User: The target is the DUF6673 domain-containing protein from Oscillospiraceae.

Target sequence: MRINGVELPLDLYDLETAGRVQKALCNLSQELGALERKDVDWCESLREQMGAICRFFDTAFGKGTARRLFGRRQNLRSGYDAVNEFFRAFYEIRSRPDML

Starting minibinder: MDDEKREIKDLLPILQVMVRALKHEPGENDEAKEKVSQIKSEIEEGLDILEAIIKGGGDDEDSEEEREEFREIKEKLEEFFEELMEIQDQRRRQ

This is the structural model for those sequences.
């Protein structure tokens, strides 16, 4: 799949890739859940959320992926847009009839 | 049964991230924000129910009833996913 002009290979039939993606999803969900329970100011919350998104892509696709996607300008809207594009592609792949 | 548990485990973190992403949209659509908050609450209630079922599950009885419960939970989470994607798609049209 392609996100922000970056080609990200997503082969869910490859066990190593599926394992990395599954771990990345669980980590991201746990990090965001923990942030909802923290009492931090909103600027700190934005930084921590963007960090979690960057770690998600680096865990799923390898070191340096987040820098390729977002560069030096870390924008939380761009971060979540990229994650939502991943979710759309992930769900389409798992919903294909040939995956039955 | 294991397939449906796995699908639920895969879908839950996606839904949690989507709910948080949509809540971060500043001030554009209060109706959409309220709907997202309602879905978040239903997901959190479902997590508590799932934990209770998983801890109570371990018996080898009535696997059809457990299968139907997990299927219903999965279908509800898929419905939430579609609703959240629709809200996101409407945002993108701008």
């Amino acid at each position: 799949m392609r996100i922000n002009g970056v080609e990200l290979p997503l082969d869910l039939y490859d066990l190593e890739t599926a394992g990395r993606v599954q771990k990345a999803l669980c980590n991201l969900s746990q990090e965001l859940g923990a942030l909802e329970r923290k009492d931090v100011d909103w600027c700190e919350s934005l930084r921590e959320q963007m960090g979690a998104i960057c770690r998600f892509f680096d865990t799923a696709f390898g070191k340096g992926t987040a820098r390729r996607l977002f560069g030096r300008r870390q924008n939380l809207r761009s971060g979540y847009d990229a994650v939502n594009e991943f979710f759309r592609a992930f769900y389409e792949i798992r919903s294909r009839p040939d995956m039955l | 049964m294991d397939d449906e548990k796995r699908e639920i485990k895969d879908l839950l973190p996606i839904l949690q991230v989507m709910v948080r992403a949509l809540k971060h949209e500043p001030g554009e659509n209060d109706e959409a924000k309220e709907k997202v908050s309602q879905i978040k609450s239903e997901i959190e209630e479902g997590l508590d129910i799932l934990e209770a079922i998983i801890k109570g599950g371990g018996d080898d009885e009535d696997s059809e009833e457990e299968r139907e419960e997990f299927r219903e939970i999965k279908e509800k989470l898929e419905e939430f996913f579609e609703e959240l994607m629709e809200i996101q798609d409407q945002r993108r049209r701008q």

Expert: Every structure and binding outcome here is a computed prediction about the interface, with no experiment behind it.

User: Is binding to the target enhanced by the binder change D89->N?

Expert: No, predicted binding is essentially unaltered. The change removes a negative charge from helix 3, but neither version settles convincingly on the target, so there are no contacts to compare. The starting design remains the reference, the best so far, on which each step builds.

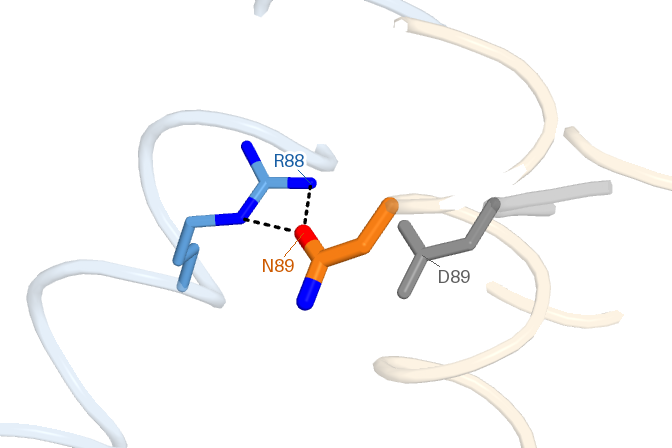
D89->N is shown with target R88, with the old side chain in gray, the new one in orange and the target in blue. Here and below, any dashes link polar atoms that lie close in one sampled model; the text goes by what most predictions agree on, which may be fewer bonds.

User: Tighter or looser binding after D89->H?

Expert: Neither, really, in the prediction. An imidazole ring at the same helix 3 position still leaves the binder without a reliable placement, and the change is dropped.

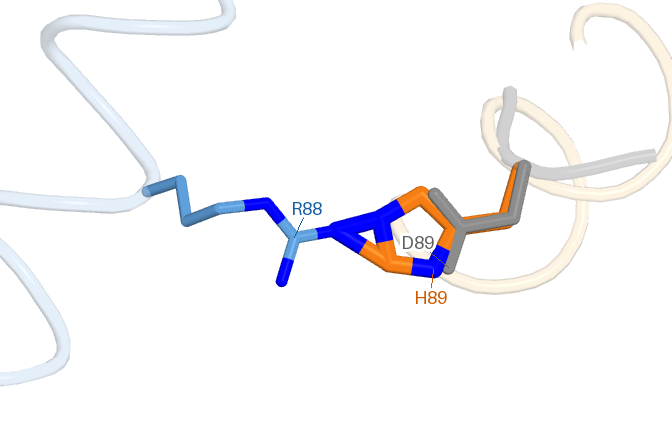
D89->H is shown with target R88.

User: Does F81->I/R92->K weaken or strengthen the binder's grip?

Expert: Neither, the modelled grip is essentially unchanged. Both helix 3 positions keep their character, one hydrophobic and one positive, and how the binder would dock remains uncertain. The reference stays.

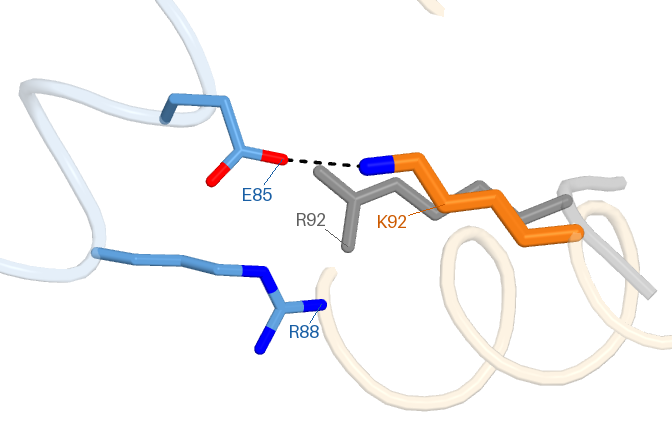
R92->K is shown with target E85 and R88.

User: Tell me if R20->F compromises binding.

Expert: It doesn't; it greatly strengthens predicted binding. The binder now has a well-defined placement, with F20 on helix 1 resting against target L32, E36 and Q49. An aromatic ring can cover the leucine and the carbon stems of the two polar residues, probably without the cost of burying arginine's charge. This design becomes the reference.

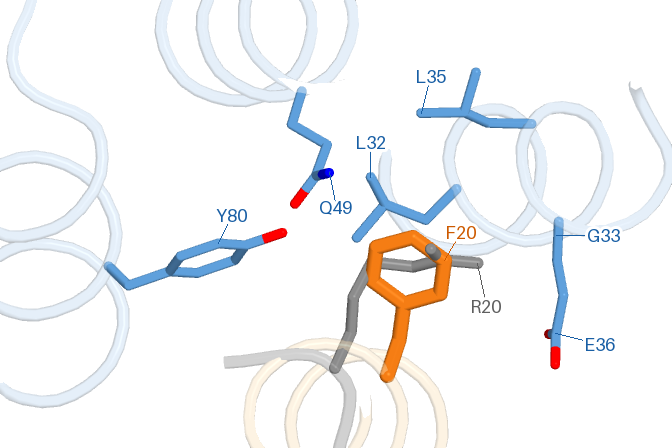
R20->F is shown with target residues including L32, L35, E36 and Q49.

User: Verdict on P13->V?

Expert: Detrimental, as predicted. P13 on helix 1 lies against target L25, and valine reaches both L25 and S29. Binder D10 gains a hydrogen bond to target Q22 and binder F20 reaches target L35, but binder I14 loses its contact with target L25. Although valine usually suits a helix better than proline, that lost hydrophobic packing may outweigh the gains. P13 stays.

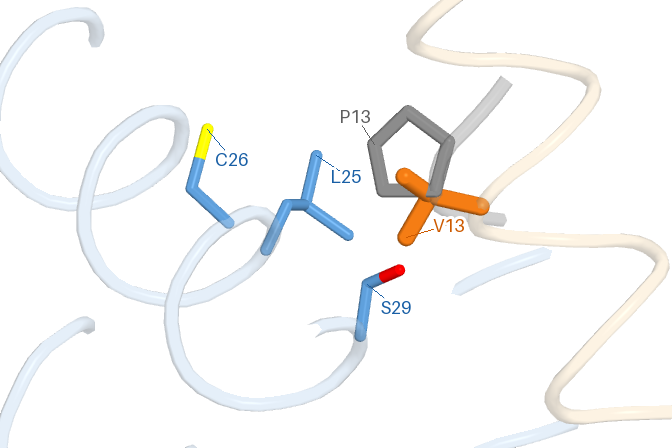
P13->V is shown with target L25, C26 and S29.

User: Does L11->P enhance binding?

Expert: No, predicted binding is sharply diminished. Binder L11 has no consistent contact with the target, yet with proline there the complex loses its defined arrangement. Proline lacks a backbone amide hydrogen and may distort helix 1 at this point, or remove support that leucine gives the fold. L11 is kept.

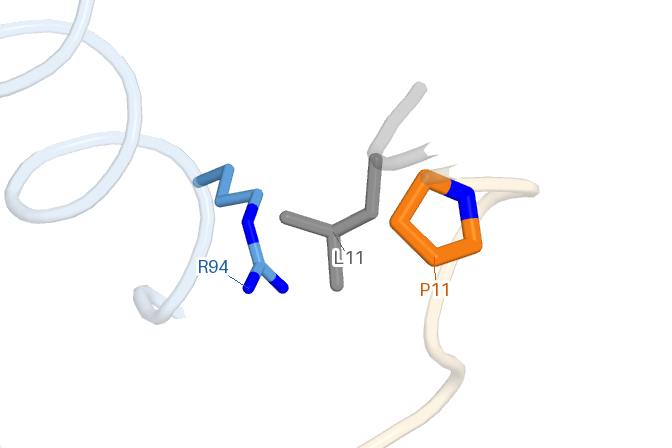
L11->P is shown with target R94.

User: Tighter or looser after I14->V?

Expert: Neither, really, as modelled. Valine on helix 1 meets the same target residues as isoleucine, L25, F87 and F90, and binder D10 adds a contact with target R94. This hydrophobic patch seems to tolerate a branched side chain one carbon smaller. The reference retains I14.

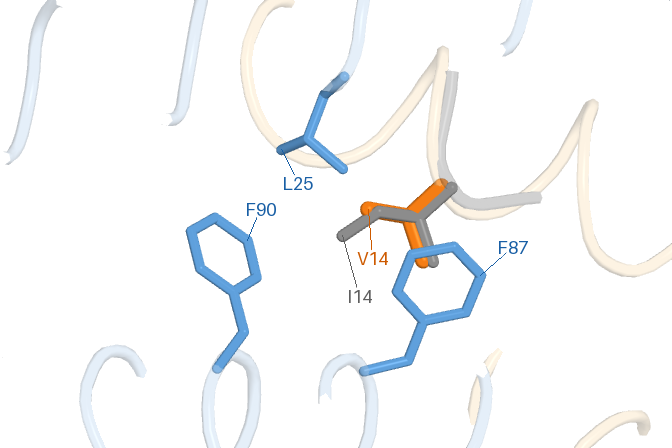
I14->V is shown with target L25, F87 and F90.

User: Does H24->Q weaken or strengthen the grip?

Expert: It strengthens the predicted grip. H24 on helix 1 leans on target E36, whereas glutamine only grazes target Q49. A flexible polar side chain may fit this edge more easily than a ring, but the contacts do not really explain the gain. Q24 joins the reference.

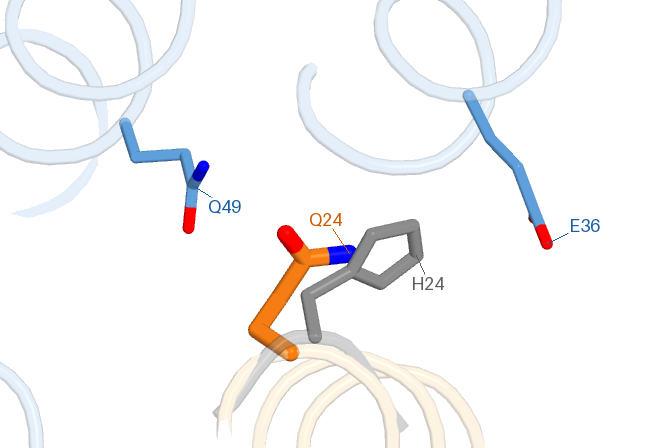
H24->Q is shown with target E36 and Q49.

User: Tell me if F81->K compromises binding.

Expert: Yes, predicted binding is severely compromised. F81 on helix 3 nestles against target F87 and Y91, while lysine keeps only Y91. Binder E78 and E82 also lose their hold on target Y91, and binder D10 leaves target F90. New contacts, including binder L11 and I14 with target Y91, do not compensate. A charged group is probably a poor match for this aromatic patch, and F81 stays.

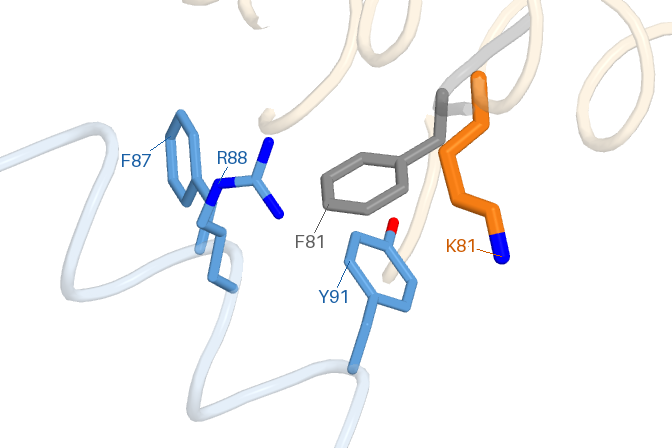
F81->K is shown with target F87, R88 and Y91.

User: Verdict on V17->F?

Expert: Strongly detrimental in the prediction. V17 on helix 1 sits among target L28, S29, L32 and F87. Phenylalanine gives up S29 and extends to target I53, Y80 and V83, while binder Q88 stops packing against target N84. The ring touches more of the target, but its bulk may prevent the rest of the binder from seating well. V17 is retained.

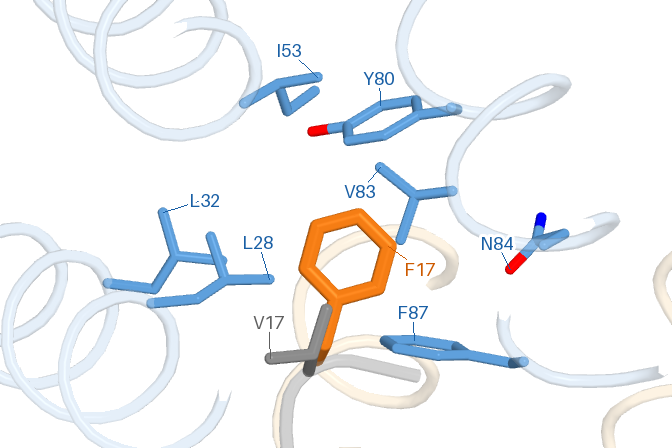
V17->F is shown with target residues including L28, L32, I53, Y80, V83 and F87.

User: Is binding enhanced by E25->Q?

Expert: No, computed binding is essentially unaltered. E25, in the loop after helix 1, only brushes target R77, and glutamine makes similarly faint contact with target L76, R77 and Y80. The charge seems to matter little in this design, and E25 stays.

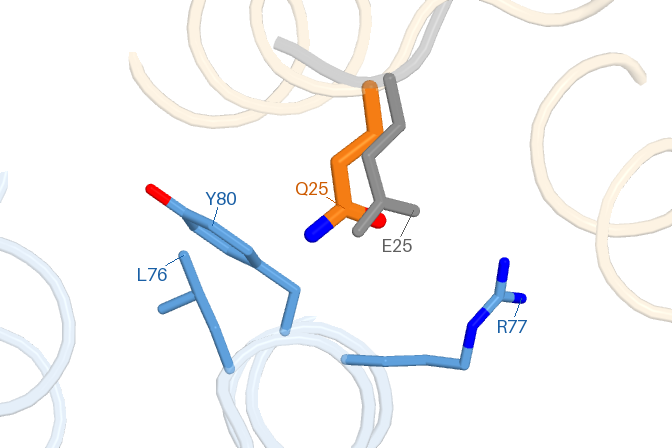
E25->Q is shown with target L76, R77 and Y80.

User: Tighter or looser after K40->R?

Expert: Neither, by the prediction. Both side chains reach from helix 2 to form a salt bridge with target E36, so either positive group appears to serve. Binder K23 gains a bridge to the same glutamate without evident benefit. The reference keeps K40.

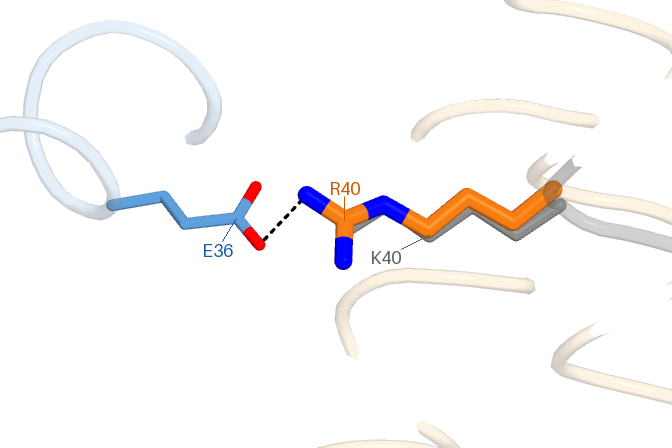
K40->R is shown with target E36.

User: Does V17->N/Q88->S weaken or strengthen the grip?

Expert: It greatly weakens the modelled grip. In the reference, binder V17 fills the mostly hydrophobic site around target L28, L32 and F87, and Q88 on helix 3 hydrogen-bonds to target N84. The variant has no dependable docking arrangement. Burying a polar amide and shortening a hydrogen-bond partner could both hurt, and this step cannot separate them. Neither change is kept.

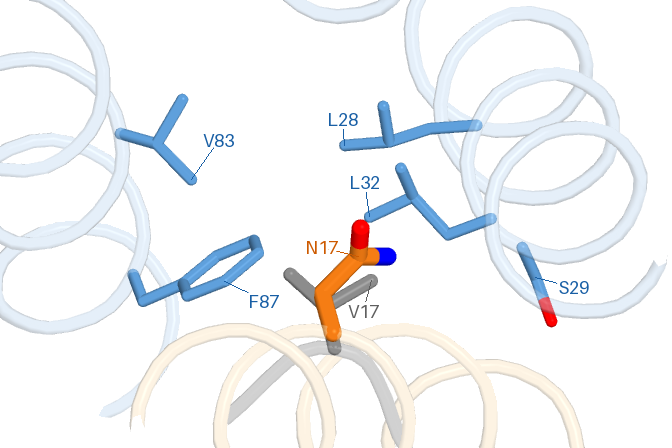
V17->N is shown with target L28, S29, L32, V83 and F87.

User: Tell me if F81->L compromises binding.

Expert: Yes, badly, according to the prediction. Without the helix 3 ring that meets target F87 and Y91, the binder no longer finds a clear position. Since both lysine and leucine fare poorly, the site probably needs phenylalanine's size and flat shape as well as its hydrophobicity. The earlier isoleucine says little, because its parent design was already unplaced. F81 stays.

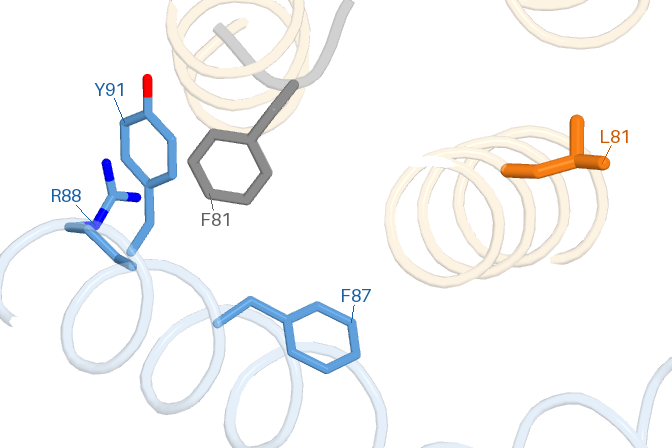
F81->L is shown with target F87, R88 and Y91, with the variant laid onto the earlier design's pose.

User: Verdict on L11->V?

Expert: Detrimental to predicted binding. Binder L11 lightly touches target Y91 in the current reference. Valine makes no lasting target contact, and binder D10 loses its packing against target F90. Like proline, though less drastically, valine favors helices less than leucine does, so L11 may mainly support helix 1. It is retained.

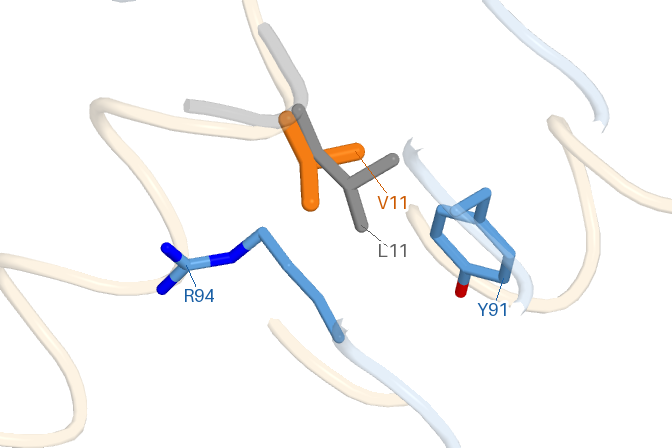
L11->V is shown with target Y91 and R94.

User: Is binding enhanced by Q24->I/R92->G?

Expert: No, it is predicted to diminish. Isoleucine on helix 1 skims target Q49 just as glutamine does. Glycine on helix 3 loses R92's salt bridge to target E85, and binder Q88 no longer packs against target N84. The lost bridge and glycine's flexibility are plausible causes, but neither change is tested alone. Both are dropped.

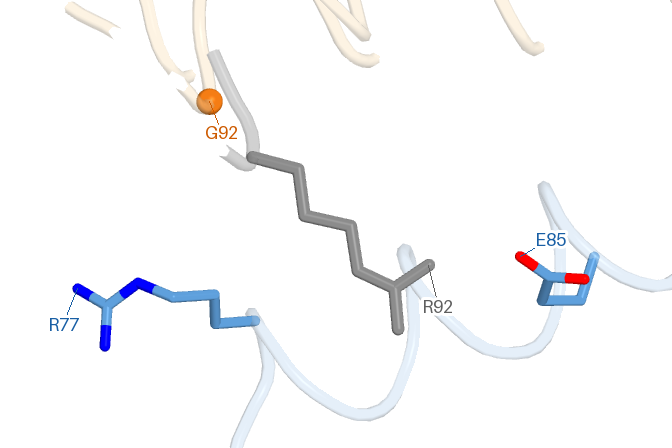
R92->G is shown with target R77 and E85.

User: Tighter or looser after D3->N/A21->M?

Expert: Tighter, as modelled. Both changes lie on helix 1, where position 3 has no stable target contact before or after. Binder A21 meets target Y80, and the longer methionine also reaches V83. Binder Q24 and E25 now settle against target Y80, and binder L11 against target Y91, although binder R92 loses its bridge to target E85. Fuller hydrophobic packing is a plausible reason, but the credit cannot be assigned to either change. Both enter the reference.

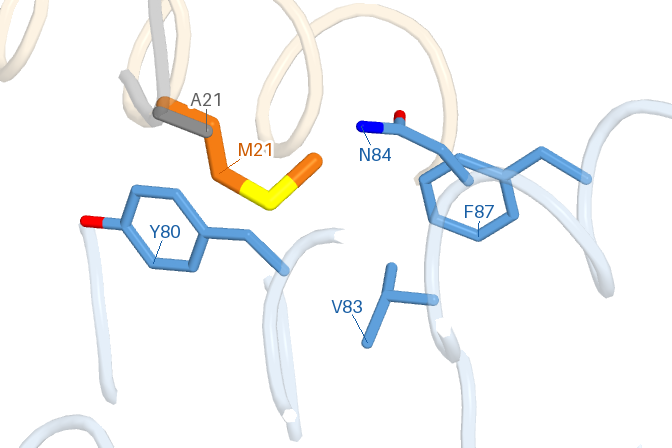
A21->M is shown with target Y80, V83, N84 and F87.

User: Does E7->Y weaken or strengthen the grip?

Expert: It strengthens the expected grip. E7 on helix 1 forms a salt bridge with target R94. Tyrosine gives up the bridge but still lies along R94 and adds target F90. Binder N3 gains hydrogen bonds to target R94 and binder D10 reaches target L25, while binder K9, L11 and P13 lose contact with target Q22, Y91 and C26, respectively. A ring that can pack against both phenylalanine and arginine may be worth more than the charge pair. Y7 is carried forward.

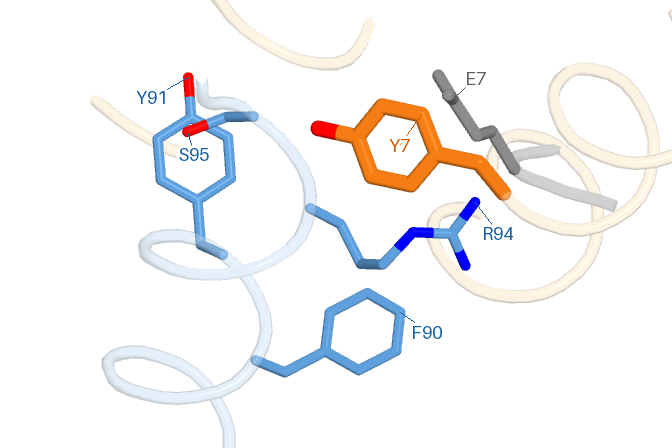
E7->Y is shown with target F90, Y91, R94 and S95.

User: Tell me if M85->V compromises binding.

Expert: Yes, predicted binding is heavily compromised. M85 on helix 3 rests against target R88, while valine has no persistent target contact. Binder N3 also loses a hydrogen bond to target R94, and binder Y7 and D10 part from target F90 and L25. New polar contacts with target Q22 and E36 do not make up for this. The short, branched valine probably cannot span the gap, and the binder may shift as a result. M85 stays.

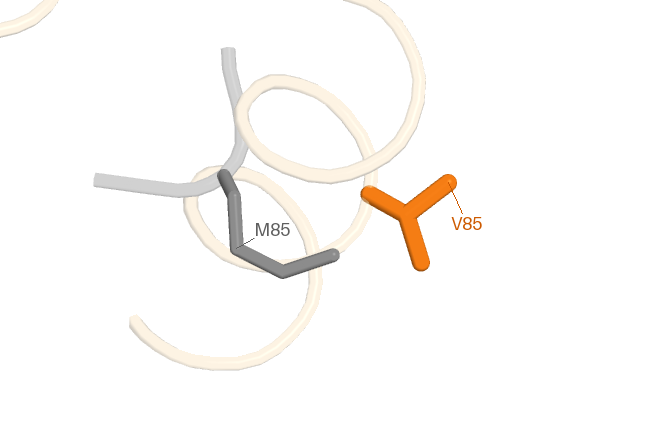
M85->V is shown with the old binder laid onto the new pose and no target residue close enough to draw.

User: Which design is best overall?

Expert: The one carrying D3->N/E7->Y/R20->F/A21->M/H24->Q, which has a confidently modelled interface and is predicted to bind far better than the start.

Its sequence: MDNEKRYIKDLLPILQVMVFMLKQEPGENDEAKEKVSQIKSEIEEGLDILEAIIKGGGDDEDSEEEREEFREIKEKLEEFFEELMEIQDQRRRQ

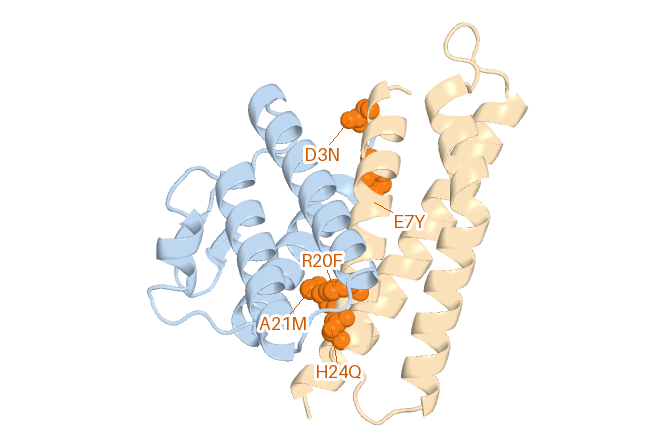
The whole final complex is shown with the target in pale blue, the binder in pale orange and the side chains that differ from the start as orange spheres.

User: What does this target want from a binder?

Expert: The predictions favor a closely fitted hydrophobic face on helix 1. That means phenylalanine at 20 against target L32, a small nonpolar valine at 17 near target L28 and F87, isoleucine or valine at 14, and tyrosine at 7 against target F90 and R94. They also favor glutamine at 24, and methionine at 21 over target Y80 and V83, though the latter is tested only together with asparagine at 3.

On helix 3, they favor phenylalanine at 81 against target F87 and Y91, and a long methionine at 85 against target R88. Polar contacts surround this core: binder E82 pairs with target Y91, binder D89 with target R88, binder R92 with target D81, and lysine or arginine at binder position 40 with target E36.

The predictions argue against a bulky ring at binder position 17, lysine or leucine at 81, valine at 11, 13 or 85, and proline at 11. Asparagine at 17 and glycine at 92 are also suspect, though each appears only in a paired change. Side chains that fit their site while preserving the surrounding packing fare better than those that merely touch more of the target.